Side-chain swaps in a minibinder against a DUF3299 domain-containing protein

Target, the DUF3299 domain-containing protein of Luteolibacter pohnpeiensis: MKMMKITYIMGCLPLLLSNVSAKANDGSVKIVTFKLLGLGSHPDGRPPIYPRSINELAGKKVKITGFVSPYDDPNHMIKLMLTEGAVGCFFCNPPEENGVVLVRFPKNAKPLKWDSDTLTIEGVFHLMGSDKNDDESNGFMYIIDDARVVK

Starting minibinder, 90 residues: MKKKKKLTDFQRFMQRQQIVYYFAQIVADKVDFDDDDDDDDDDDDDIDFLVDKLMEEVKEEFPNLSEKDLDYVKKFFRFLFKQIKAQKKQ

In silico complex, binder last:
Amino acid sequence: MKMMKITYIMGCLPLLLSNVSAKANDGSVKIVTFKLLGLGSHPDGRPPIYPRSINELAGKKVKITGFVSPYDDPNHMIKLMLTEGAVGCFFCNPPEENGVVLVRFPKNAKPLKWDSDTLTIEGVFHLMGSDKNDDESNGFMYIIDDARVVK
Amino acid sequence: MKKKKKLTDFQRFMQRQQIVYYFAQIVADKVDFDDDDDDDDDDDDDIDFLVDKLMEEVKEEFPNLSEKDLDYVKKFFRFLFKQIKAQKKQ
């Protein structure tokens, strides 16, 4: 009598249950710096090039601190840009493409008023071309969606 | 040069910022906000006058700006000047 012990194939479940789920739970918010983001590049007329350390962040929750630049209306920000925190002369030396993060707040969030030089933002990280809604993120190498201001 | 390509949202943002900060630097060095005998809380009229004056210069220096770009620059100037005046009242 041949017994289909395929239950041992189903027995992979203990290995799956023991997998790293509990560990990933805690480390889900990655601290991101502009130094890290500066490793990405966007050659003229070509797709951006991201190292693995940046690609691994795609779709994950991140936290970053940066200088605020309003996108549309400084009194009613539903989008803003973050730039490297020590930019002392923005118009003398504007940030490079890999030094700007587009931040989009949830549709139902209260709009922000621009009243501080820097903000710390937490949200879902996206790379150029990963967003189904490219018309709103066109040309940005780094996007944070579902953003919120954190302490 | 005959380019029909549209600026990306990033490029458009960078262009707007460069225009705003170029003229903001000129205002900081050249325009005097010290209307010292005005205790009138309708200071927005002074801001609007200055913004309109600057927008004439913006249009002269950058005659090909779209209406959206001009509107952004105008809103940004108005915001900056209100912030400067609010700091002086503290």

The site consisted mostly of target loops, with aromatic residues and prolines bordered by acidic side chains. From helix 1 of the binder, D9 and F10 met the target around N138, F13 lay against Y71 and M81, and M14, Q17 and Y21 reached P95, F90 and F91, respectively. From helix 3, binder residues Y72, F76 and F79 covered the target's P70 to P74 stretch and W114.

None of these binders was made or assayed, so all structures and binding effects are predictions. Each mutant was built on the best design up to that point, called the reference, and compared with it.

1. M14F replaced a helix 1 methionine that rested against target P95. Predicted binding was weaker, and the starting design remained the reference. The mutant could not be placed reliably on the target, so its contacts were unknown. A rigid ring may have fitted poorly where methionine could bend around the proline.

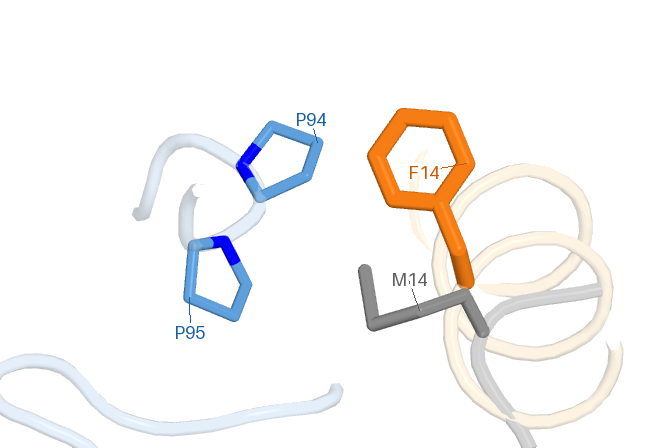
Binder swap M14F near target P94 and P95, with the old side chain gray, the new one orange and target residues blue. Each close-up shows one of several predicted models, with close polar atoms joined by dashes; only those that persist from model to model count as bonds in the text.

2. R16E/F79W reversed a helix 1 charge that grazed target Y71 and D72, and enlarged a helix 3 ring that lay against target P74 and W114. The pair was expected to hurt and was dropped. No dependable model of the complex emerged. Glutamate may have been repelled by D72, or tryptophan may have been too bulky, but the effects could not be separated.

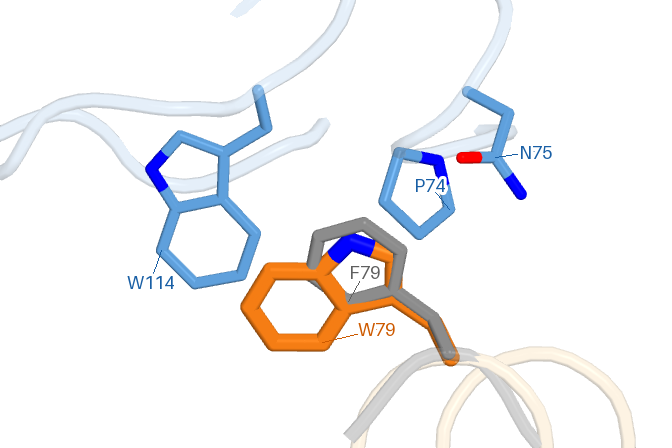
F79W beside target P74, N75 and W114, with the mutant laid onto the reference's pose.

3. F76L removed a helix 3 ring that contacted target P70 and W114. The swap was predicted to be tolerated, and the reference stayed as it was. Leucine may have supplied enough hydrophobic surface to stand in for phenylalanine, although the mutant's placement was too uncertain to confirm this.

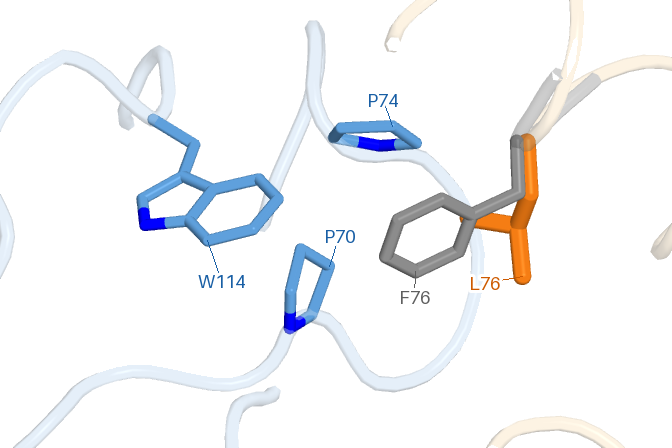
F76L among target P70, P74 and W114, with the mutant laid onto the reference's pose.

4. M1S/Y72K changed the binder's first residue, which had no lasting target contact, and a helix 3 tyrosine that touched target Y71 and D72 and hydrogen-bonded to the P70 backbone. The result was a predicted gain, and this mutant became the reference. Binder K72 formed a salt bridge with target E136, while binder D9 gained contact with E136 and hydrogen bonds to the backbone of S137 and N138. Since S1 stayed off the target, a positive charge beside acidic residues was the likelier explanation, though neither swap was tried alone.

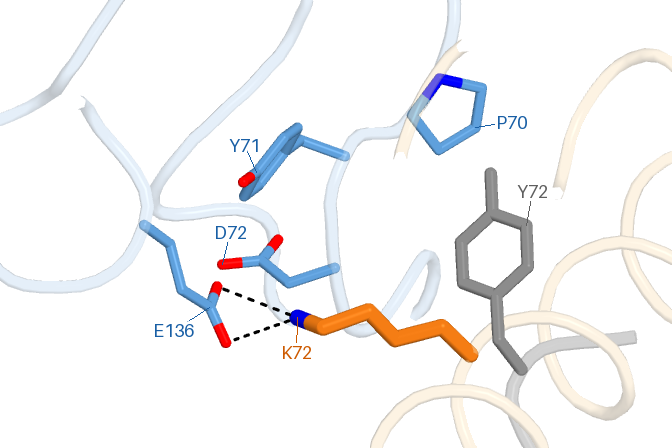
Y72K with target P70, Y71, D72 and E136.

5. F13T put a small, polar residue in place of the helix 1 ring lying against target Y71 and M81. Predicted binding was about the same, so the swap was not kept. T13 touched both residues, but the binder shifted: its D9 traded hydrogen bonds to the target's S137 and N138 backbone for one to Y71, and its M14 reached M81. This rearrangement may have compensated for the missing ring.

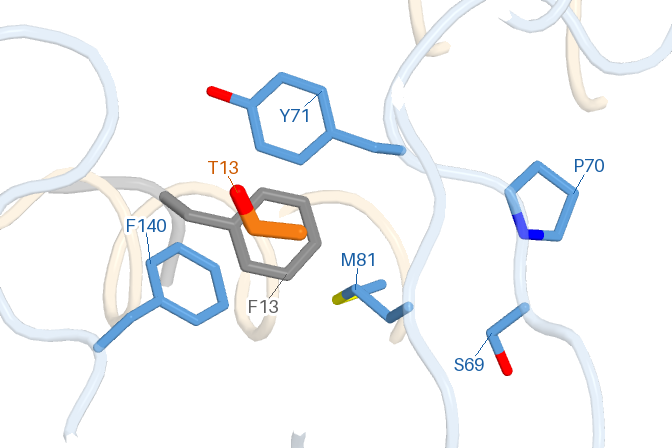
F13T with target S69, P70, Y71, M81 and F140.

6. M14F/F79L altered the methionine next to target P95 and the phenylalanine next to target P74 and W114. A large predicted loss followed, and both swaps were discarded. The model gave no trustworthy arrangement of the two chains. M14F had already been unfavorable in the starting design, but this mutant could not show how much F79L added.

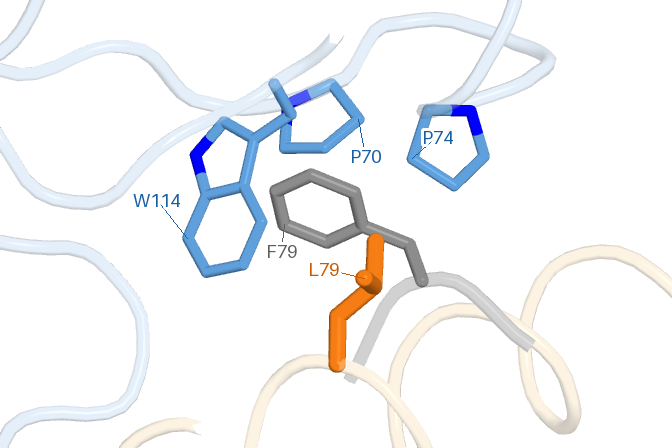
F79L near target P70, P74 and W114.

7. D9S shortened and neutralized a residue at the start of helix 1, where aspartate touched target E136 and N138 and hydrogen-bonded to the S137 and N138 backbone. It was predicted to be advantageous and was carried into the reference. S9 kept the E136 contact and the backbone-to-backbone bond with N138, and added a hydrogen bond to the backbone of target D135. Removing a negative charge near D135 and E136 probably eased repulsion. The gain came even though binder K72 lost its salt bridge to E136 and binder Y21 lost contact with target G88.

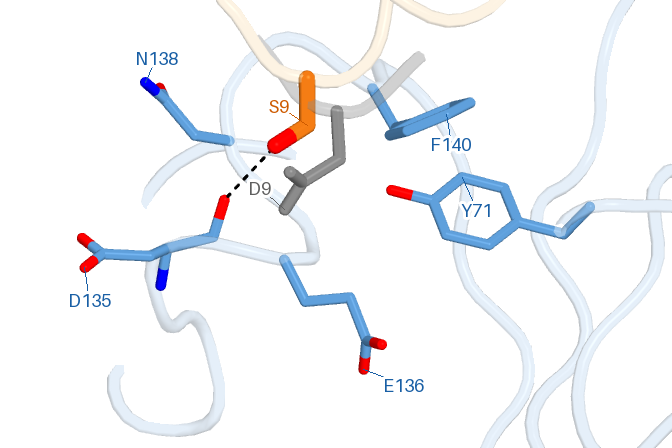
D9S near target D135, E136 and N138, with the old binder laid onto the new pose.

8. F79L, on its own, replaced the helix 3 ring that met target P74 and W114. It was predicted to be very damaging, and F79 stayed. Leucine still touched both residues, but the binder moved. Its M14 and Q17 lost target F90 and its K72 lost target D72, while its S9, L80 and Q83 made new contacts with E136, F90 and W114, respectively. Phenylalanine's size and flat face probably suited the proline and tryptophan, helping to hold both helices in position.

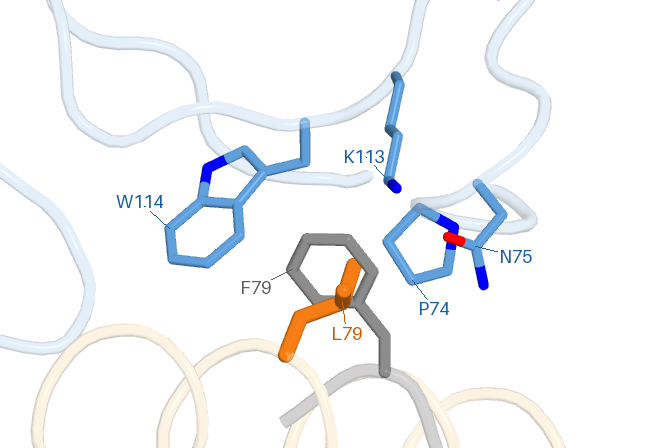
F79L with target P74, N75, K113 and W114.

9. S9Y put a large aromatic residue where serine touched target E136 and hydrogen-bonded to the D135 backbone. Predicted binding was much weaker, so the reference kept serine. No reliable bound position was found. A plausible reason was lack of room where the binder and target backbones approached closely.

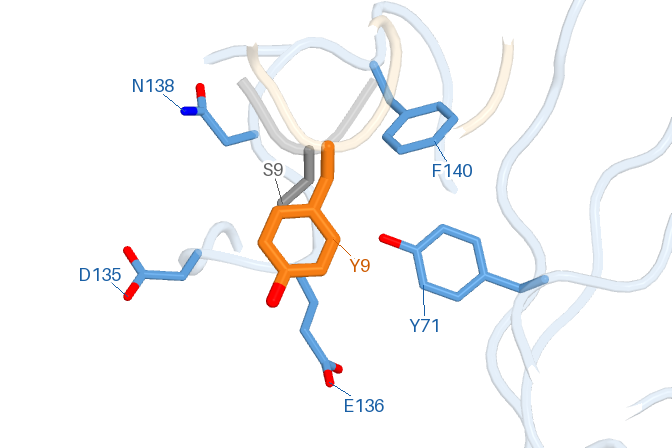
S9Y with target Y71, D135, E136, N138 and F140.

10. K75Q took the charge off a helix 3 lysine that lay against target D73. This was expected to hurt considerably and was not adopted. The complex was too uncertain to yield contacts. Although K75 had no salt bridge in the reference, its attraction to the acidic D72 and D73 loop may have mattered, and neutral glutamine would not replace that.

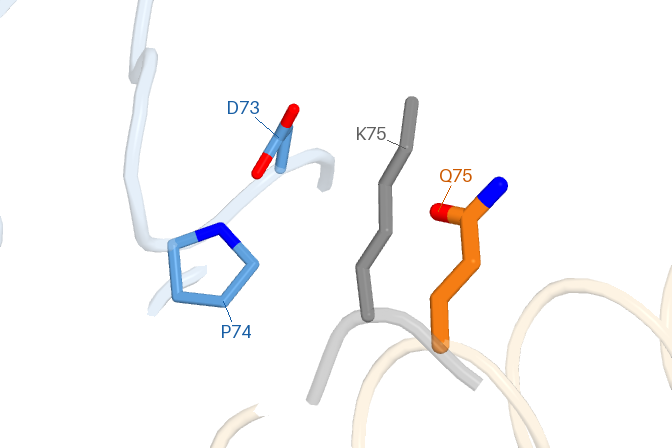
K75Q beside target D73 and P74.

11. F10H/D32S changed a helix 1 ring nestled among target E97, V100, G139 and F140, along with a binder loop residue that had no regular target contact. The backbone of F10 also bonded to that of target N138. The combination was predicted to be very harmful and was set aside. It produced no convincing bound arrangement. Placing polar histidine in a largely hydrophobic recess was the more likely cause, but an effect of D32S could not be excluded.

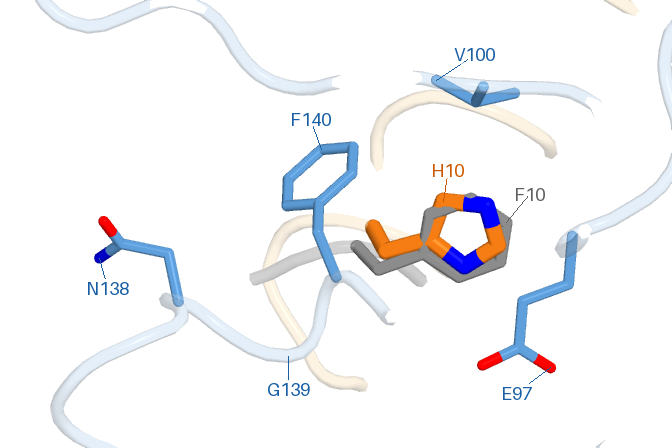
F10H among target E97, V100, N138, G139 and F140.

12. K72H exchanged the helix 3 lysine touching target D72 for a shorter, mostly neutral ring. The predicted loss was large, and lysine was retained. H72 only brushed target Y71 and D72. Binder Q17 lost target F90 and binder F76 lost target W114, although binder Y21 reached C89 and binder K75 formed a salt bridge with D73. Together with the earlier replacement of tyrosine, this suggested that a long, positive side chain suited the position better than a ring.

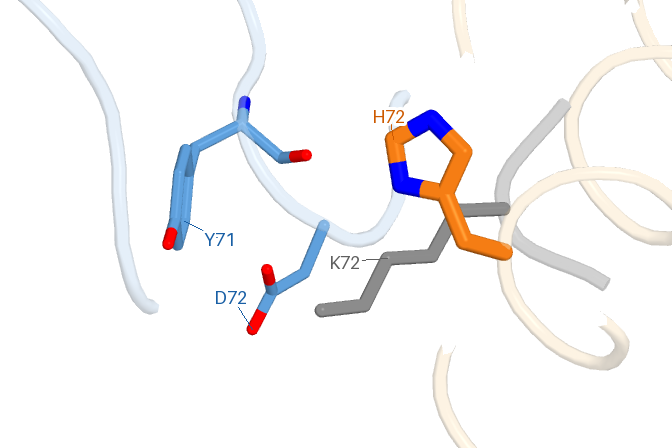
K72H next to target Y71 and D72.

13. F13W enlarged the helix 1 ring that contacted target Y71 and M81. Predicted binding was stronger, making this mutant the reference. W13 kept both contacts, extended to target F90, P95 and V100, and hydrogen-bonded to the P70 backbone. Binder Q18 gained a hydrogen bond to the F90 backbone, while binder S9 lost its bond to D135. The indole probably filled space that phenylalanine and threonine had both left open, and it offered an NH donor that phenylalanine lacked.

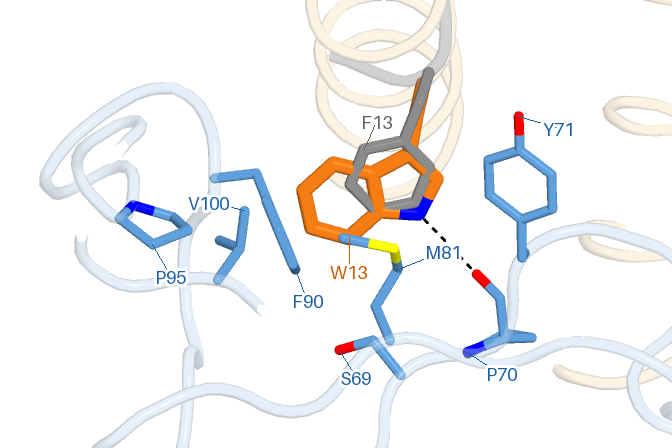
F13W among target P70, Y71, M81, F90, P95 and V100.

14. K3S changed a lysine in the binder's N-terminal loop that made no persistent contact with the target. It was predicted to be harmless, with no advantage, and was not carried forward. Serine also stayed clear of the interface, which probably explained the lack of effect.

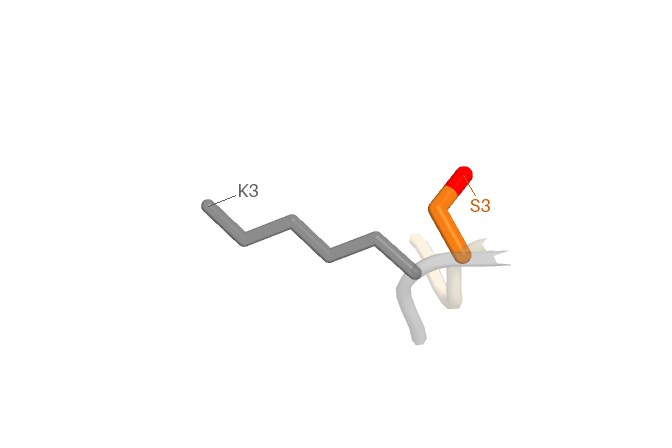
K3S, with no target residue close enough to be drawn.

15. S9I/W13M replaced the serine now touching target E136 and F140, and the tryptophan that bonded to the target's P70 backbone and contacted Y71, M81, F90, P95 and V100. Together they brought a large predicted loss, leaving the reference unchanged. The mutant had no well-defined position on the target. Branched isoleucine may have crowded position 9, and methionine lacked the indole's breadth and donor, but neither swap could be blamed individually.

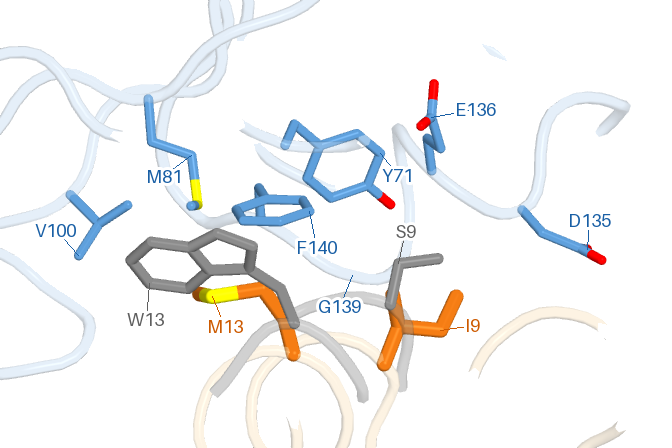
S9I/W13M with target Y71, M81, V100, D135, E136 and F140.

16. Q17M gave a nonpolar side chain to a helix 1 position that leaned on target F90. Predicted binding was essentially unchanged, and glutamine stayed. M17 retained F90 and also reached target P70. The contacts did not explain why this addition brought no benefit.

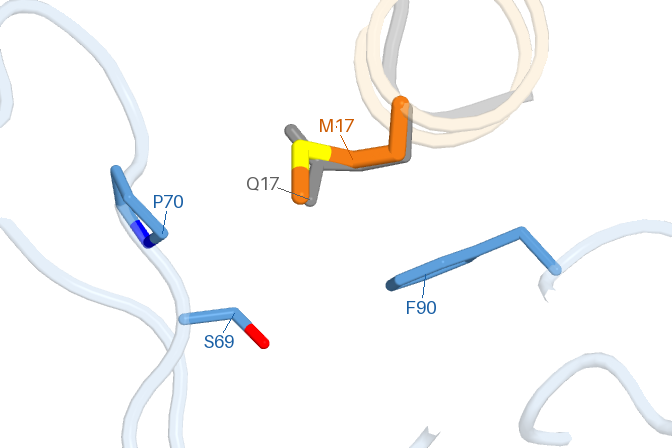
Q17M near target S69, P70 and F90.

17. K6N replaced a lysine in the binder's N-terminal loop that had only glancing contact with target D135. It was expected neither to help nor to hurt, and the reference stood. N6 had no stable target contact, suggesting that the lysine's loose approach to D135 had contributed little.

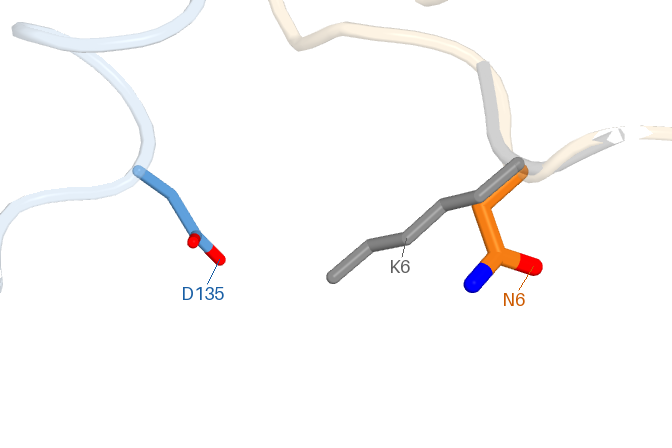
K6N near target D135.

The best design overall was mutant 13, which carried M1S/D9S/F13W/Y72K. Its predicted binding was far stronger than that of the starting design, and its interface was modelled with confidence.

Final sequence: SKKKKKLTSFQRWMQRQQIVYYFAQIVADKVDFDDDDDDDDDDDDDIDFLVDKLMEEVKEEFPNLSEKDLDKVKKFFRFLFKQIKAQKKQ

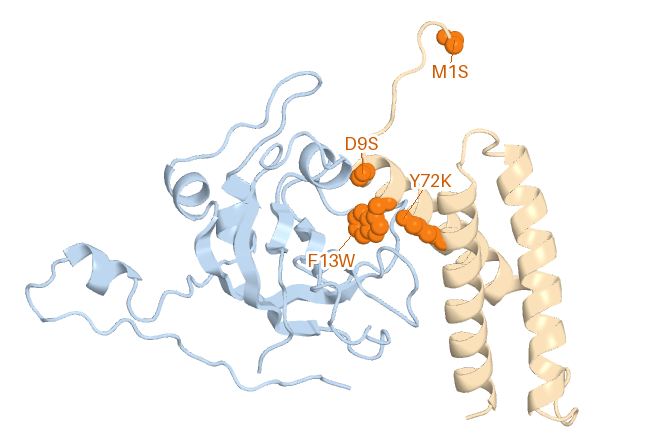
The whole final complex, with the target pale blue, the binder pale orange and the side chains that differ from the start as orange spheres.

The predictions favored a binder with an aromatic, hydrophobic center. On helix 1, this meant phenylalanine at 10 against target V100 and F140, tryptophan at 13 spanning the patch from Y71 to P95 and bonding to the P70 backbone, and flexible methionine at 14 beside F90, P94 and P95. Binder Q17, Q18, Y21 and Y22 covered target F90 and F91, with methionine also tolerated at 17. On helix 3, binder F76 and F79 met target P74 and W114, and the ring at 79 appeared much harder to replace.

At the target's acidic border, the predictions favored small, neutral serine at binder position 9 and lysines at 72 and 75, facing target D72 and D73. They argued against a negative charge or bulky ring at 9, phenylalanine at 14, histidine at 72, glutamine at 75 and leucine at 79. Isoleucine at 9, histidine at 10, methionine at 13, glutamate at 16 and tryptophan at 79 were suspect only from paired swaps. Positive charge appeared useful where it faced the acidic loop directly, while the lysines at binder positions 3 and 6 could each be replaced with little predicted effect.